# Changing a nanobody against a gamma-butyrobetaine hydroxylase-like domain

The target was a gamma-butyrobetaine hydroxylase-like N-terminal domain-containing protein from Planctomycetia.

Target sequence: MDAPKSIEASRDDRELRITWNDGHQSAYGFKYLREQCQCAQCVDEITGELLLDPDSVPTDIQINDAKLVGNYALKIIWSNGHDTGLYTWIRLRELCHSSTGQQPPTGTDD

Starting nanobody, numbered sequentially along the chain: QVQLQESGGGLVQPGGSLRLSCAASGTIESILQLGWYRQAPGKERELVASILDDIGTNYAESVEGRFTISRDNVKNTLYLQMNSLKPEDTAMYYCRDSLRGSWGQGTQVTVSS

Co-folded model of the target and the binder:
Amino acid sequence: MDAPKSIEASRDDRELRITWNDGHQSAYGFKYLREQCQCAQCVDEITGELLLDPDSVPTDIQINDAKLVGNYALKIIWSNGHDTGLYTWIRLRELCHSSTGQQPPTGTDD
Amino acid sequence: QVQLQESGGGLVQPGGSLRLSCAASGTIESILQLGWYRQAPGKERELVASILDDIGTNYAESVEGRFTISRDNVKNTLYLQMNSLKPEDTAMYYCRDSLRGSWGQGTQVTVSS
Repeated sequence: MDAPKSIEASRDDRELRITWNDGHQSAYGFKYLREQCQCAQCVDEITGELLLDPDSVPTDIQINDAKLVGNYALKIIWSNGHDTGLYTWIRLRELCHSSTGQQPPTGTDD
Repeated sequence: QVQLQESGGGLVQPGGSLRLSCAASGTIESILQLGWYRQAPGKERELVASILDDIGTNYAESVEGRFTISRDNVKNTLYLQMNSLKPEDTAMYYCRDSLRGSWGQGTQVTVSS
């Protein structure tokens, strides 16, 4: 899956917004996105156990920075200091479908 | 922290060209997306063009084909080449770091006969 067309953040709405090359637009609440981190500090690499305590993620968490990793992922640096999270474009597209929105109807309305 | 400083604005006749520059300093290697925005008197600030790292560009419909956004990683500078300028392009133009929400001070572009 290719990198998106654009990536923006809204501090007021606390969400990351992505415009994909197919025209789809997705939005991710910061707290939700932080909770979905799969780095070794958040998920046990061997057992798959969730190591992150969701209650430790502030409701007002912000994104301080983000960087491309190759052509396949986004690294996010969070306001609470967490900076090991890597989100592939494929995973970001999957997260949009499963939790925050619906695909617009294609070809019509129903 | 990112500090942004625009330049290159001015007065130009319709059909003319300008090249805007935005010098970015601070944590430049970490600036994921930079963009140009503009605000005409009495209107809200609007996106003109954005560039994701060095791999993707996005343009407002009103400027597509006339404006070109680009980025020089050696000089750490964002550019906007504006061709075929029209009176409706008259505005204060701002450079923005789209992730951090940082703005430059703006540079005025005036297109007048």

All structures and effects on binding here are a prediction model's estimates, not measurements.

## S30H/L99I

With S30H/L99I, the modelled complex seemed more tightly bound, and this variant became the reference. In the binder's CDR3, Leu99 had packed against target Ala66, whereas Ile99 also reached Ile7 and Asp65. Binder Arg96 gained a hydrogen bond to the target's Ala9 backbone, while His30 in CDR1 only grazed Asp65. Isoleucine branches close to the backbone and may have fitted better, though the two changes were not separated.

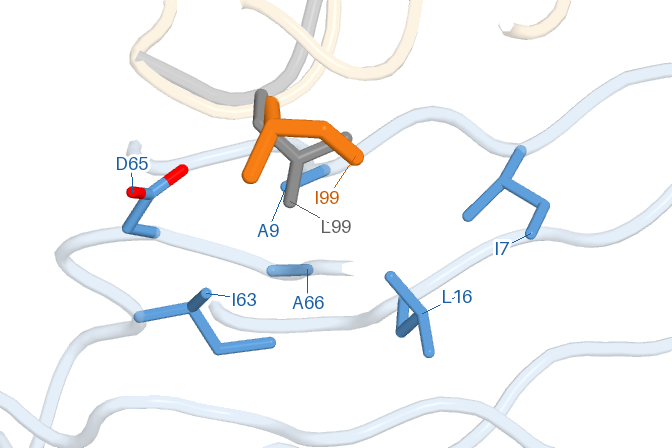
L99I near target Ile7, Asp65 and Ala66, with the old side chain gray, the new one orange and target residues blue. In every panel, a dashed line is a polar contact in that particular model; some don't hold up in repeat predictions, and the text doesn't count them.

## H30D/S98L

Predicted affinity for H30D/S98L improved, making it the new reference. Binder Asp30 grazed target Asp65 as histidine had. Leu98, like serine, lay against target Glu8 and made a backbone-to-backbone hydrogen bond with Ala9. Meanwhile, binder Tyr37 and Arg96 lost their hydrogen bonds to Glu8 and Ala9, respectively. Leucine might cover more of Glu8's carbon stem, but the contacts did not explain the gain.

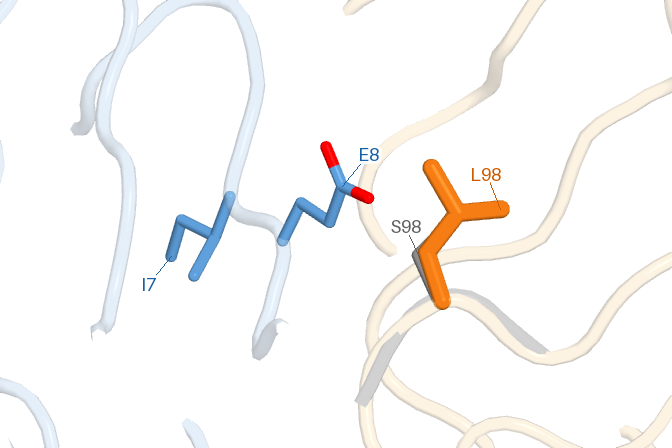
S98L beside target Ile7 and Glu8.

## D53S/D54N

Introducing D53S/D54N gave no real shift in predicted binding, so the reference stayed. In CDR2, binder Asp53 had rested against target Leu68, which the smaller serine only brushed. Position 54 had no lasting contact either way. Neither negative charge appeared to matter much.

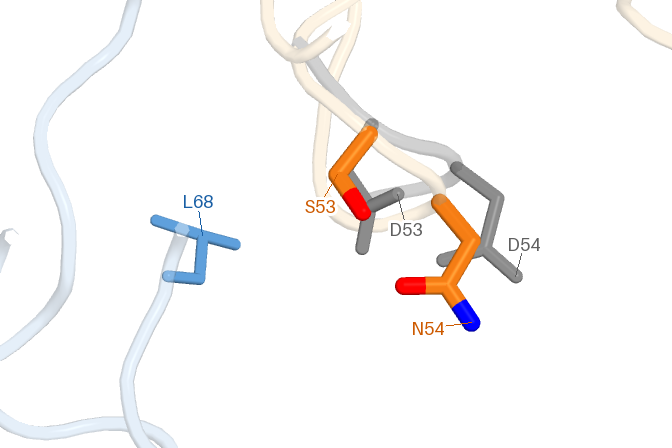
D53S/D54N near target Leu68.

## L32I/S50V/L98I

Relative to the reference, L32I/S50V/L98I sharply lowered predicted affinity and was dropped. The model could not place this binder reliably. Previously, binder Leu32 had packed against target Ala66 and Leu68, Ser50 had grazed Ser6, and Leu98 had lain against Glu8. All three replacements branch at the first side-chain carbon, which could crowd a close interface, but none could be singled out.

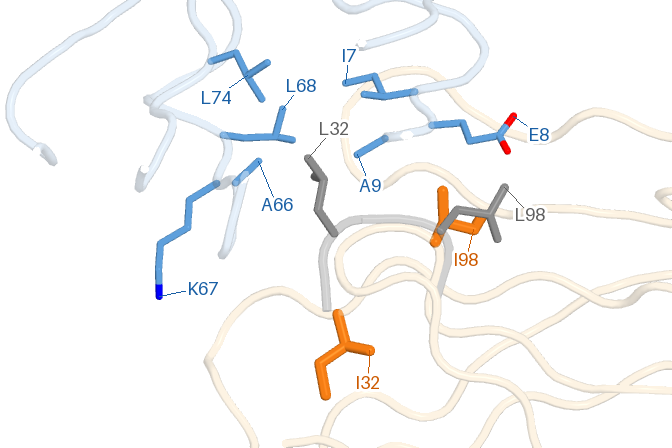
L32I and L98I laid onto the reference pose, near target Glu8, Ala66 and Leu68.

## I55F/I99L

The model suggested that I55F/I99L left affinity far lower than before, with no dependable binding position, and the reference was kept. Binder Ile55 had only skimmed target Ala3 and Leu68, while Ile99 had packed against Ile7, Asp65 and Ala66. Leucine at 99 had been compatible with the starting interface, so its return alone was an incomplete explanation. The bulky ring at 55 may have contributed.

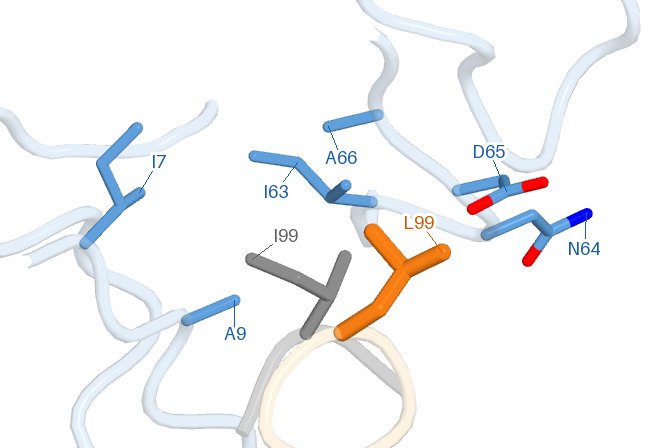
I99L laid onto the reference pose, near target Ile7, Asp65 and Ala66.

## D53A/I55G/L98N

With D53A/I55G/L98N, the predicted complex seemed more loosely bound, and the changes were discarded. Binder Ala53 kept only a faint touch on target Leu68, and Gly55 lost isoleucine's light contacts. Asn98 preserved the backbone bond to Ala9 but no longer packed against Glu8. Binder Leu52 also left target Pro4.

New contacts from binder Asp30, Leu32 and Asp54, to target Lys67, Ile7 and Leu68 respectively, did not compensate. Shrinking or removing greasy side chains probably left less surface buried.

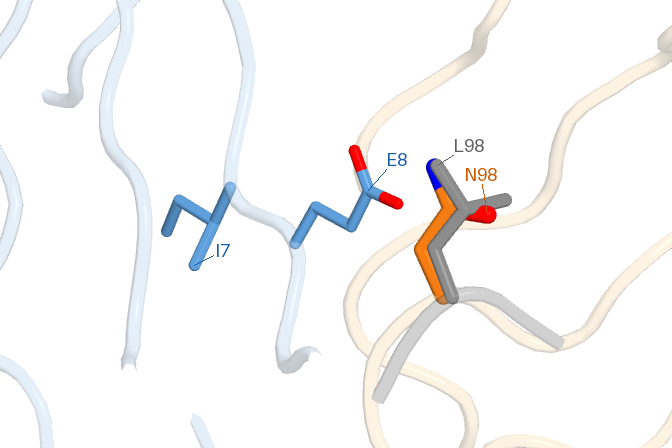
L98N beside target Ile7 and Glu8.

## Q33S/D53S/D54N

Predicted affinity for Q33S/D53S/D54N rose, and it became the reference. Because D53S/D54N alone had been neutral, the comparison pointed to Q33S. Binder Gln33 had packed against target Ser6 and Ile7 and hydrogen-bonded to the Ile7 backbone. Serine kept that bond without the packing.

A short side chain may make the same bond with less crowding and less flexibility to give up. Binder Ser53 again only brushed Leu68, Asn54 stayed clear of the target, and Arg100 now sat near the similarly positive target Lys67.

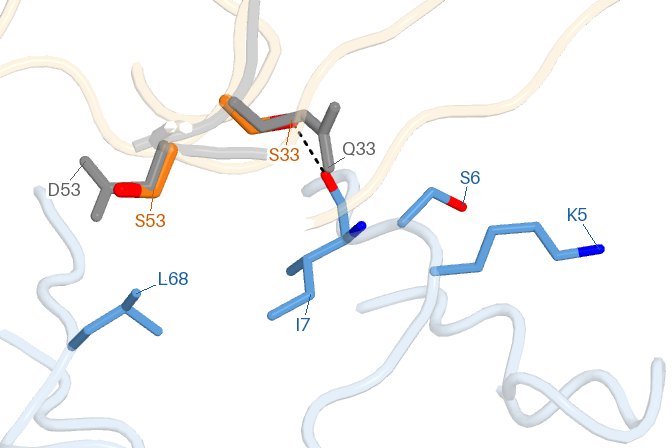
Q33S and D53S near target Ser6, Ile7 and Leu68.

## D30P/L32P

Introducing D30P/L32P brought a decline in predicted binding, so neither change was kept. Binder Pro30 lost aspartate's faint contact with target Lys67, and Pro32 merely grazed Ala66 and Leu68, where leucine had packed. Binder Ile99 also lost Ile7.

Binder Glu29 gained a salt bridge to Lys67, and Leu52 and Ile55 picked up Leu68 and Ala3, but this was not enough. Proline has a short reach and constrains the backbone, so the pair may have reshaped CDR1 while uncovering a hydrophobic patch.

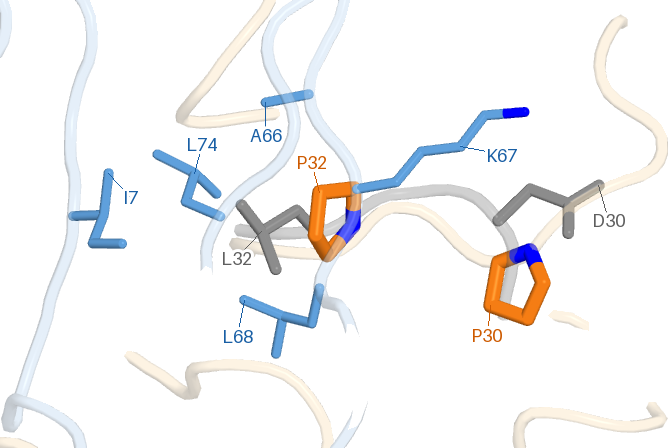
L32P and D30P near target Ala66, Lys67 and Leu68.

## L98Q/G101A

Against the reference, L98Q/G101A lowered computed affinity and was set aside. Binder Gln98 retained the packing on target Glu8 and the backbone bond to Ala9, while Ala101 grazed Arg11 as glycine had. Binder Arg100 even moved away from Lys67's like charge. The contacts did not account for the decline; a polar group at 98 or a stiffer CDR3 could have been responsible.

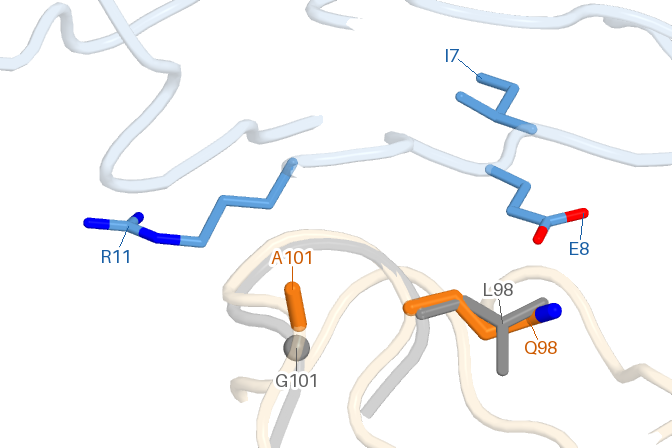
L98Q and G101A near target Glu8 and Arg11.

## N58E/I99S

The model suggested that N58E/I99S left affinity much lower, and it found no convincing arrangement for the complex. The reference stood. Binder Asn58 had packed against target Lys5, and Ile99 against Ile7, Asp65 and Ala66. Glutamate might be expected to suit a nearby lysine, but any such benefit could have been outweighed by putting a small polar serine in isoleucine's hydrophobic site.

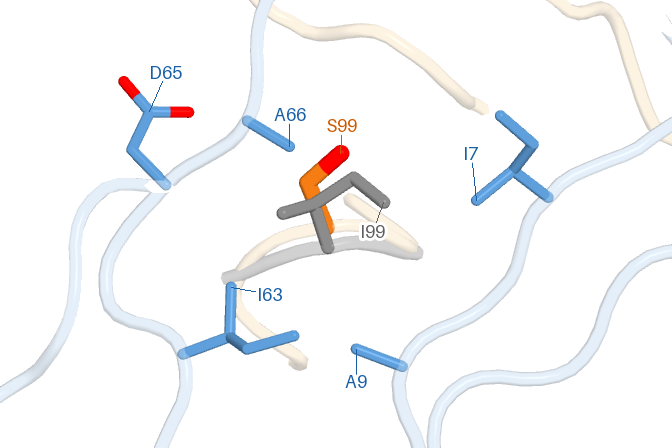
I99S laid onto the reference pose, near target Ile7, Asp65 and Ala66.

## L52I/L98F

With L52I/L98F, the modelled complex seemed less tightly bound, and the reference was retained. Binder Ile52 added target Lys5 and Ser6 to leucine's contacts with Pro4 and Ile7, and Asn58 also reached Ser6. Phe98 kept the contacts with Glu8 and Ala9. However, binder Ile99 lost Ile7, perhaps because the altered shapes shifted CDR3. Broader contact in one place did not guarantee a better overall fit.

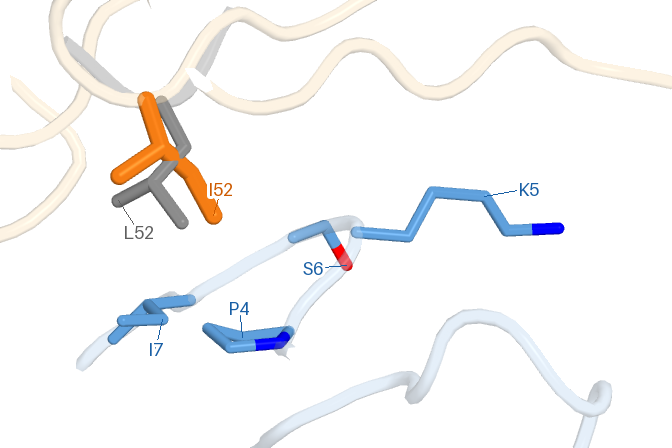
L52I against target Pro4, Lys5, Ser6 and Ile7.

## S50F/R96Y

Predicted affinity for S50F/R96Y was badly compromised, with no trustworthy placement of the binder, and the variant was dropped. In the reference, binder Arg96 formed a salt bridge with target Glu8, which uncharged tyrosine cannot supply. Phenylalanine also put a large ring where binder Ser50 had lightly touched target Ser6. Lost charge pairing, crowding or both could have been the cause.

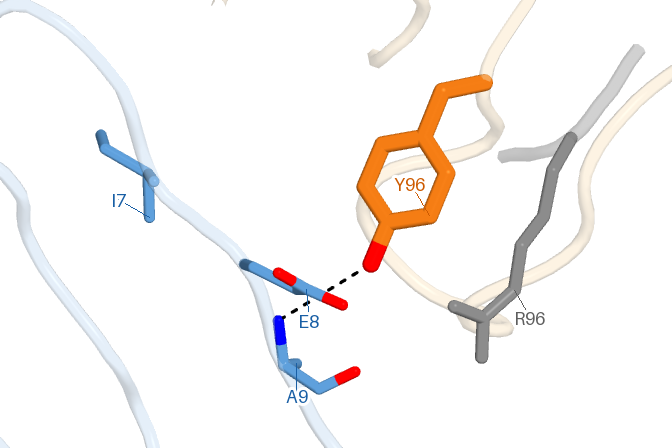
R96Y near target Ile7, Glu8 and Ala9.

## S33G/L98I

Introducing S33G/L98I produced a steep decline in predicted binding, leaving the reference in place. Binder Gly33, with no side chain, lost the hydrogen bond to the target's Ile7 backbone. Ile98 kept both the Glu8 packing and the Ala9 bond. The missing bond was the visible explanation, although isoleucine at 98 had now appeared in two much poorer variants and could have shared the blame.

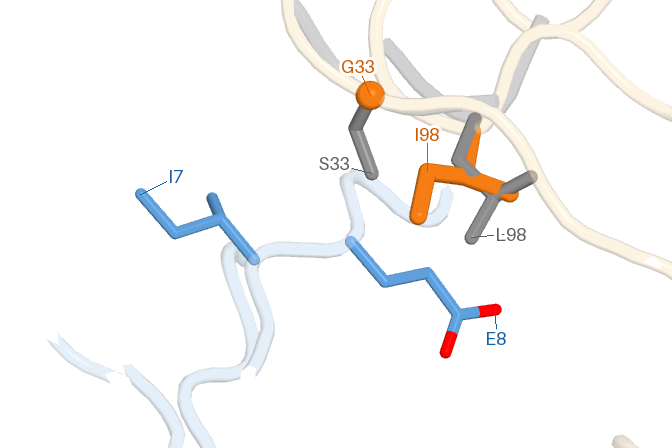
L98I and S33G beside target Ile7 and Glu8.

## S33T/I99M

With S33T/I99M, predicted affinity was neither clearly raised nor lowered, so the reference stayed. Binder Thr33 retained a hydroxyl and the bond to target Ile7, and added packing against that residue. Met99 kept Ile7 but traded Asp65 and Ala66 for Glu8. Binder Leu32 also reached Ile7, and Ser50 hydrogen-bonded to Ser6. Preserving a small hydroxyl at 33 and a hydrophobic chain at 99 seemed sufficient, though gains and losses may have cancelled.

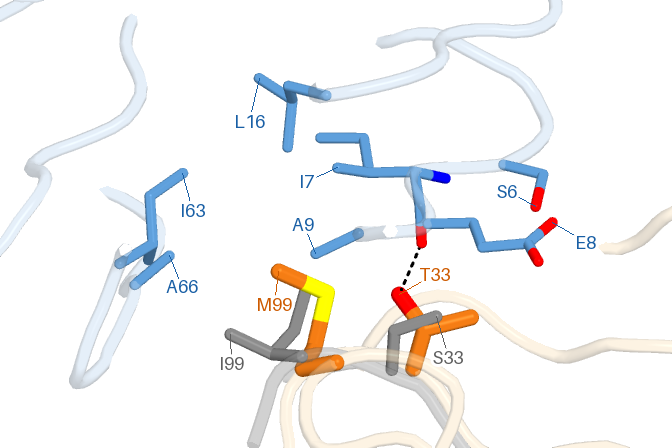
I99M and S33T near target Ile7, Glu8 and Ala66.

## L52S/L98F

The model suggested that L52S/L98F left affinity far below that of the reference, and it was not carried forward. Binder Ser52 lost leucine's packing on target Pro4 and Ile7 and only skimmed Lys5, Ser6 and Ile7. Phe98 again kept its Glu8 and Ala9 contacts, and binder Ile55 settled against Ala3. L52I/L98F had carried the same phenylalanine and fallen less, which suggested that position 52 needed hydrophobic bulk.

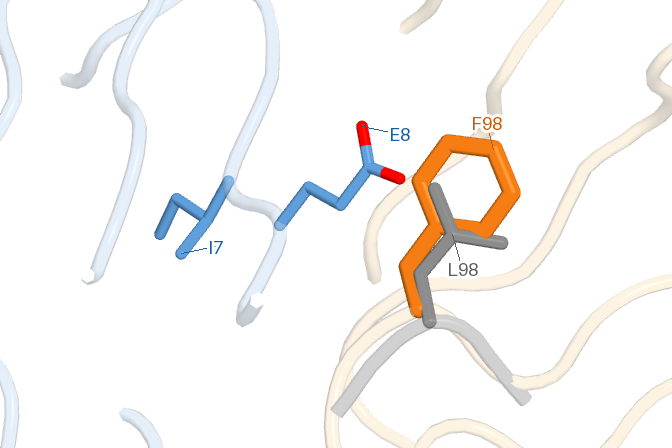
L98F beside target Ile7 and Glu8.

## S33N/R100E

With S33N/R100E, the complex was predicted to be much more loosely bound and could not be modelled with confidence. The changes were dropped. Binder Arg100 had formed a salt bridge with target Asp65 despite the nearby Lys67. Glutamate might suit that lysine, but would probably repel Asp65. Asparagine at 33 may also have been poorly shaped for serine's bond to the Ile7 backbone.

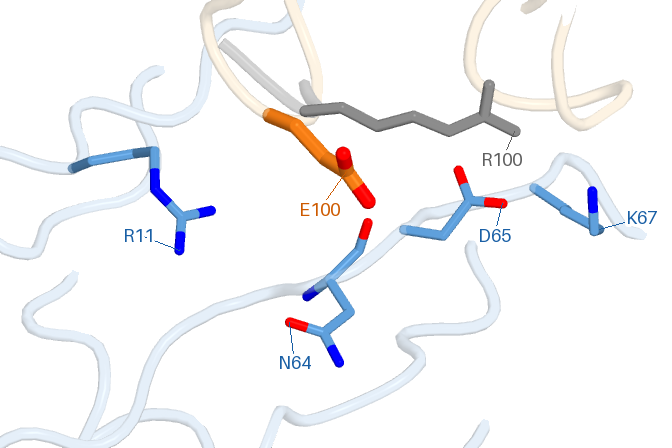
R100E laid onto the reference pose, near target Asp65 and Lys67.

## L32P/I99P

Predicted affinity for L32P/I99P fell sharply, no reliable complex emerged, and the reference remained. Binder Leu32 and Ile99 had both packed against target Ala66, with Leu32 also covering Leu68 and Ile99 reaching Ile7 and Asp65. Prolines probably stripped away much of this packing while constraining both loops.

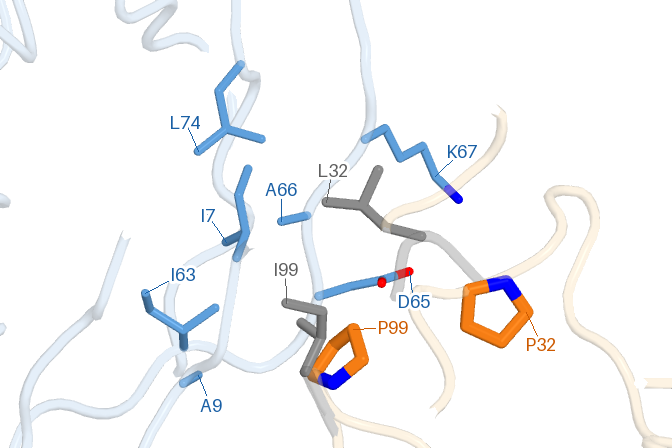
I99P and L32P laid onto the reference pose, near target Ile7, Asp65 and Ala66.

## The final design and what this target wants

The best design was the reference established by Q33S/D53S/D54N. It differed from the start by S30D/Q33S/D53S/D54N/S98L/L99I and was predicted to bind far better, with a confidently modelled interface.

Final sequence: QVQLQESGGGLVQPGGSLRLSCAASGTIEDILSLGWYRQAPGKERELVASILSNIGTNYAESVEGRFTISRDNVKNTLYLQMNSLKPEDTAMYYCRDLIRGSWGQGTQVTVSS

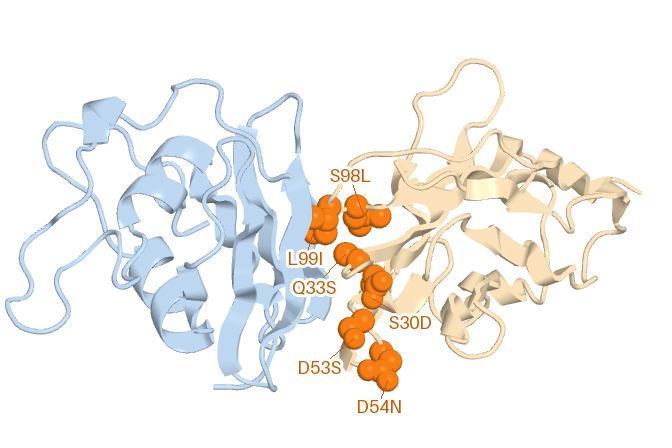
The final complex, with the target pale blue, the binder pale orange and side chains that differ from the start as orange spheres.

The predictions favored a binder that covered two stretches of the target, Pro4 to Ala9 and Asp65 to Leu68, with medium-sized hydrophobic side chains. Binder Leu32 packed against Ala66 and Leu68, Leu52 against Pro4 and Ile7, and Ile99 linked the two stretches. Methionine at 99 was tolerated alongside Thr33. Leucine was preferred at 98, over target Glu8, although its alternatives always came with other changes.

The model also favored hydrogen bonds to the target's strand backbone, from a small hydroxyl side chain at binder position 33 to Ile7, and from the main chain at 98 to Ala9. Binder Arg96 and Arg100 supplied positive partners for target Glu8 and Asp65, and Asn58 rested against Lys5. Positions 53 and 54 appeared more forgiving.

Most changes were tested in combination, so individual blame was uncertain. Still, the predictions argued against prolines at binder positions 32 and 99, serine at 52 or 99, glycine or asparagine at 33, large rings at 50, 55 or 98, and giving up either arginine that paired with the target's acids.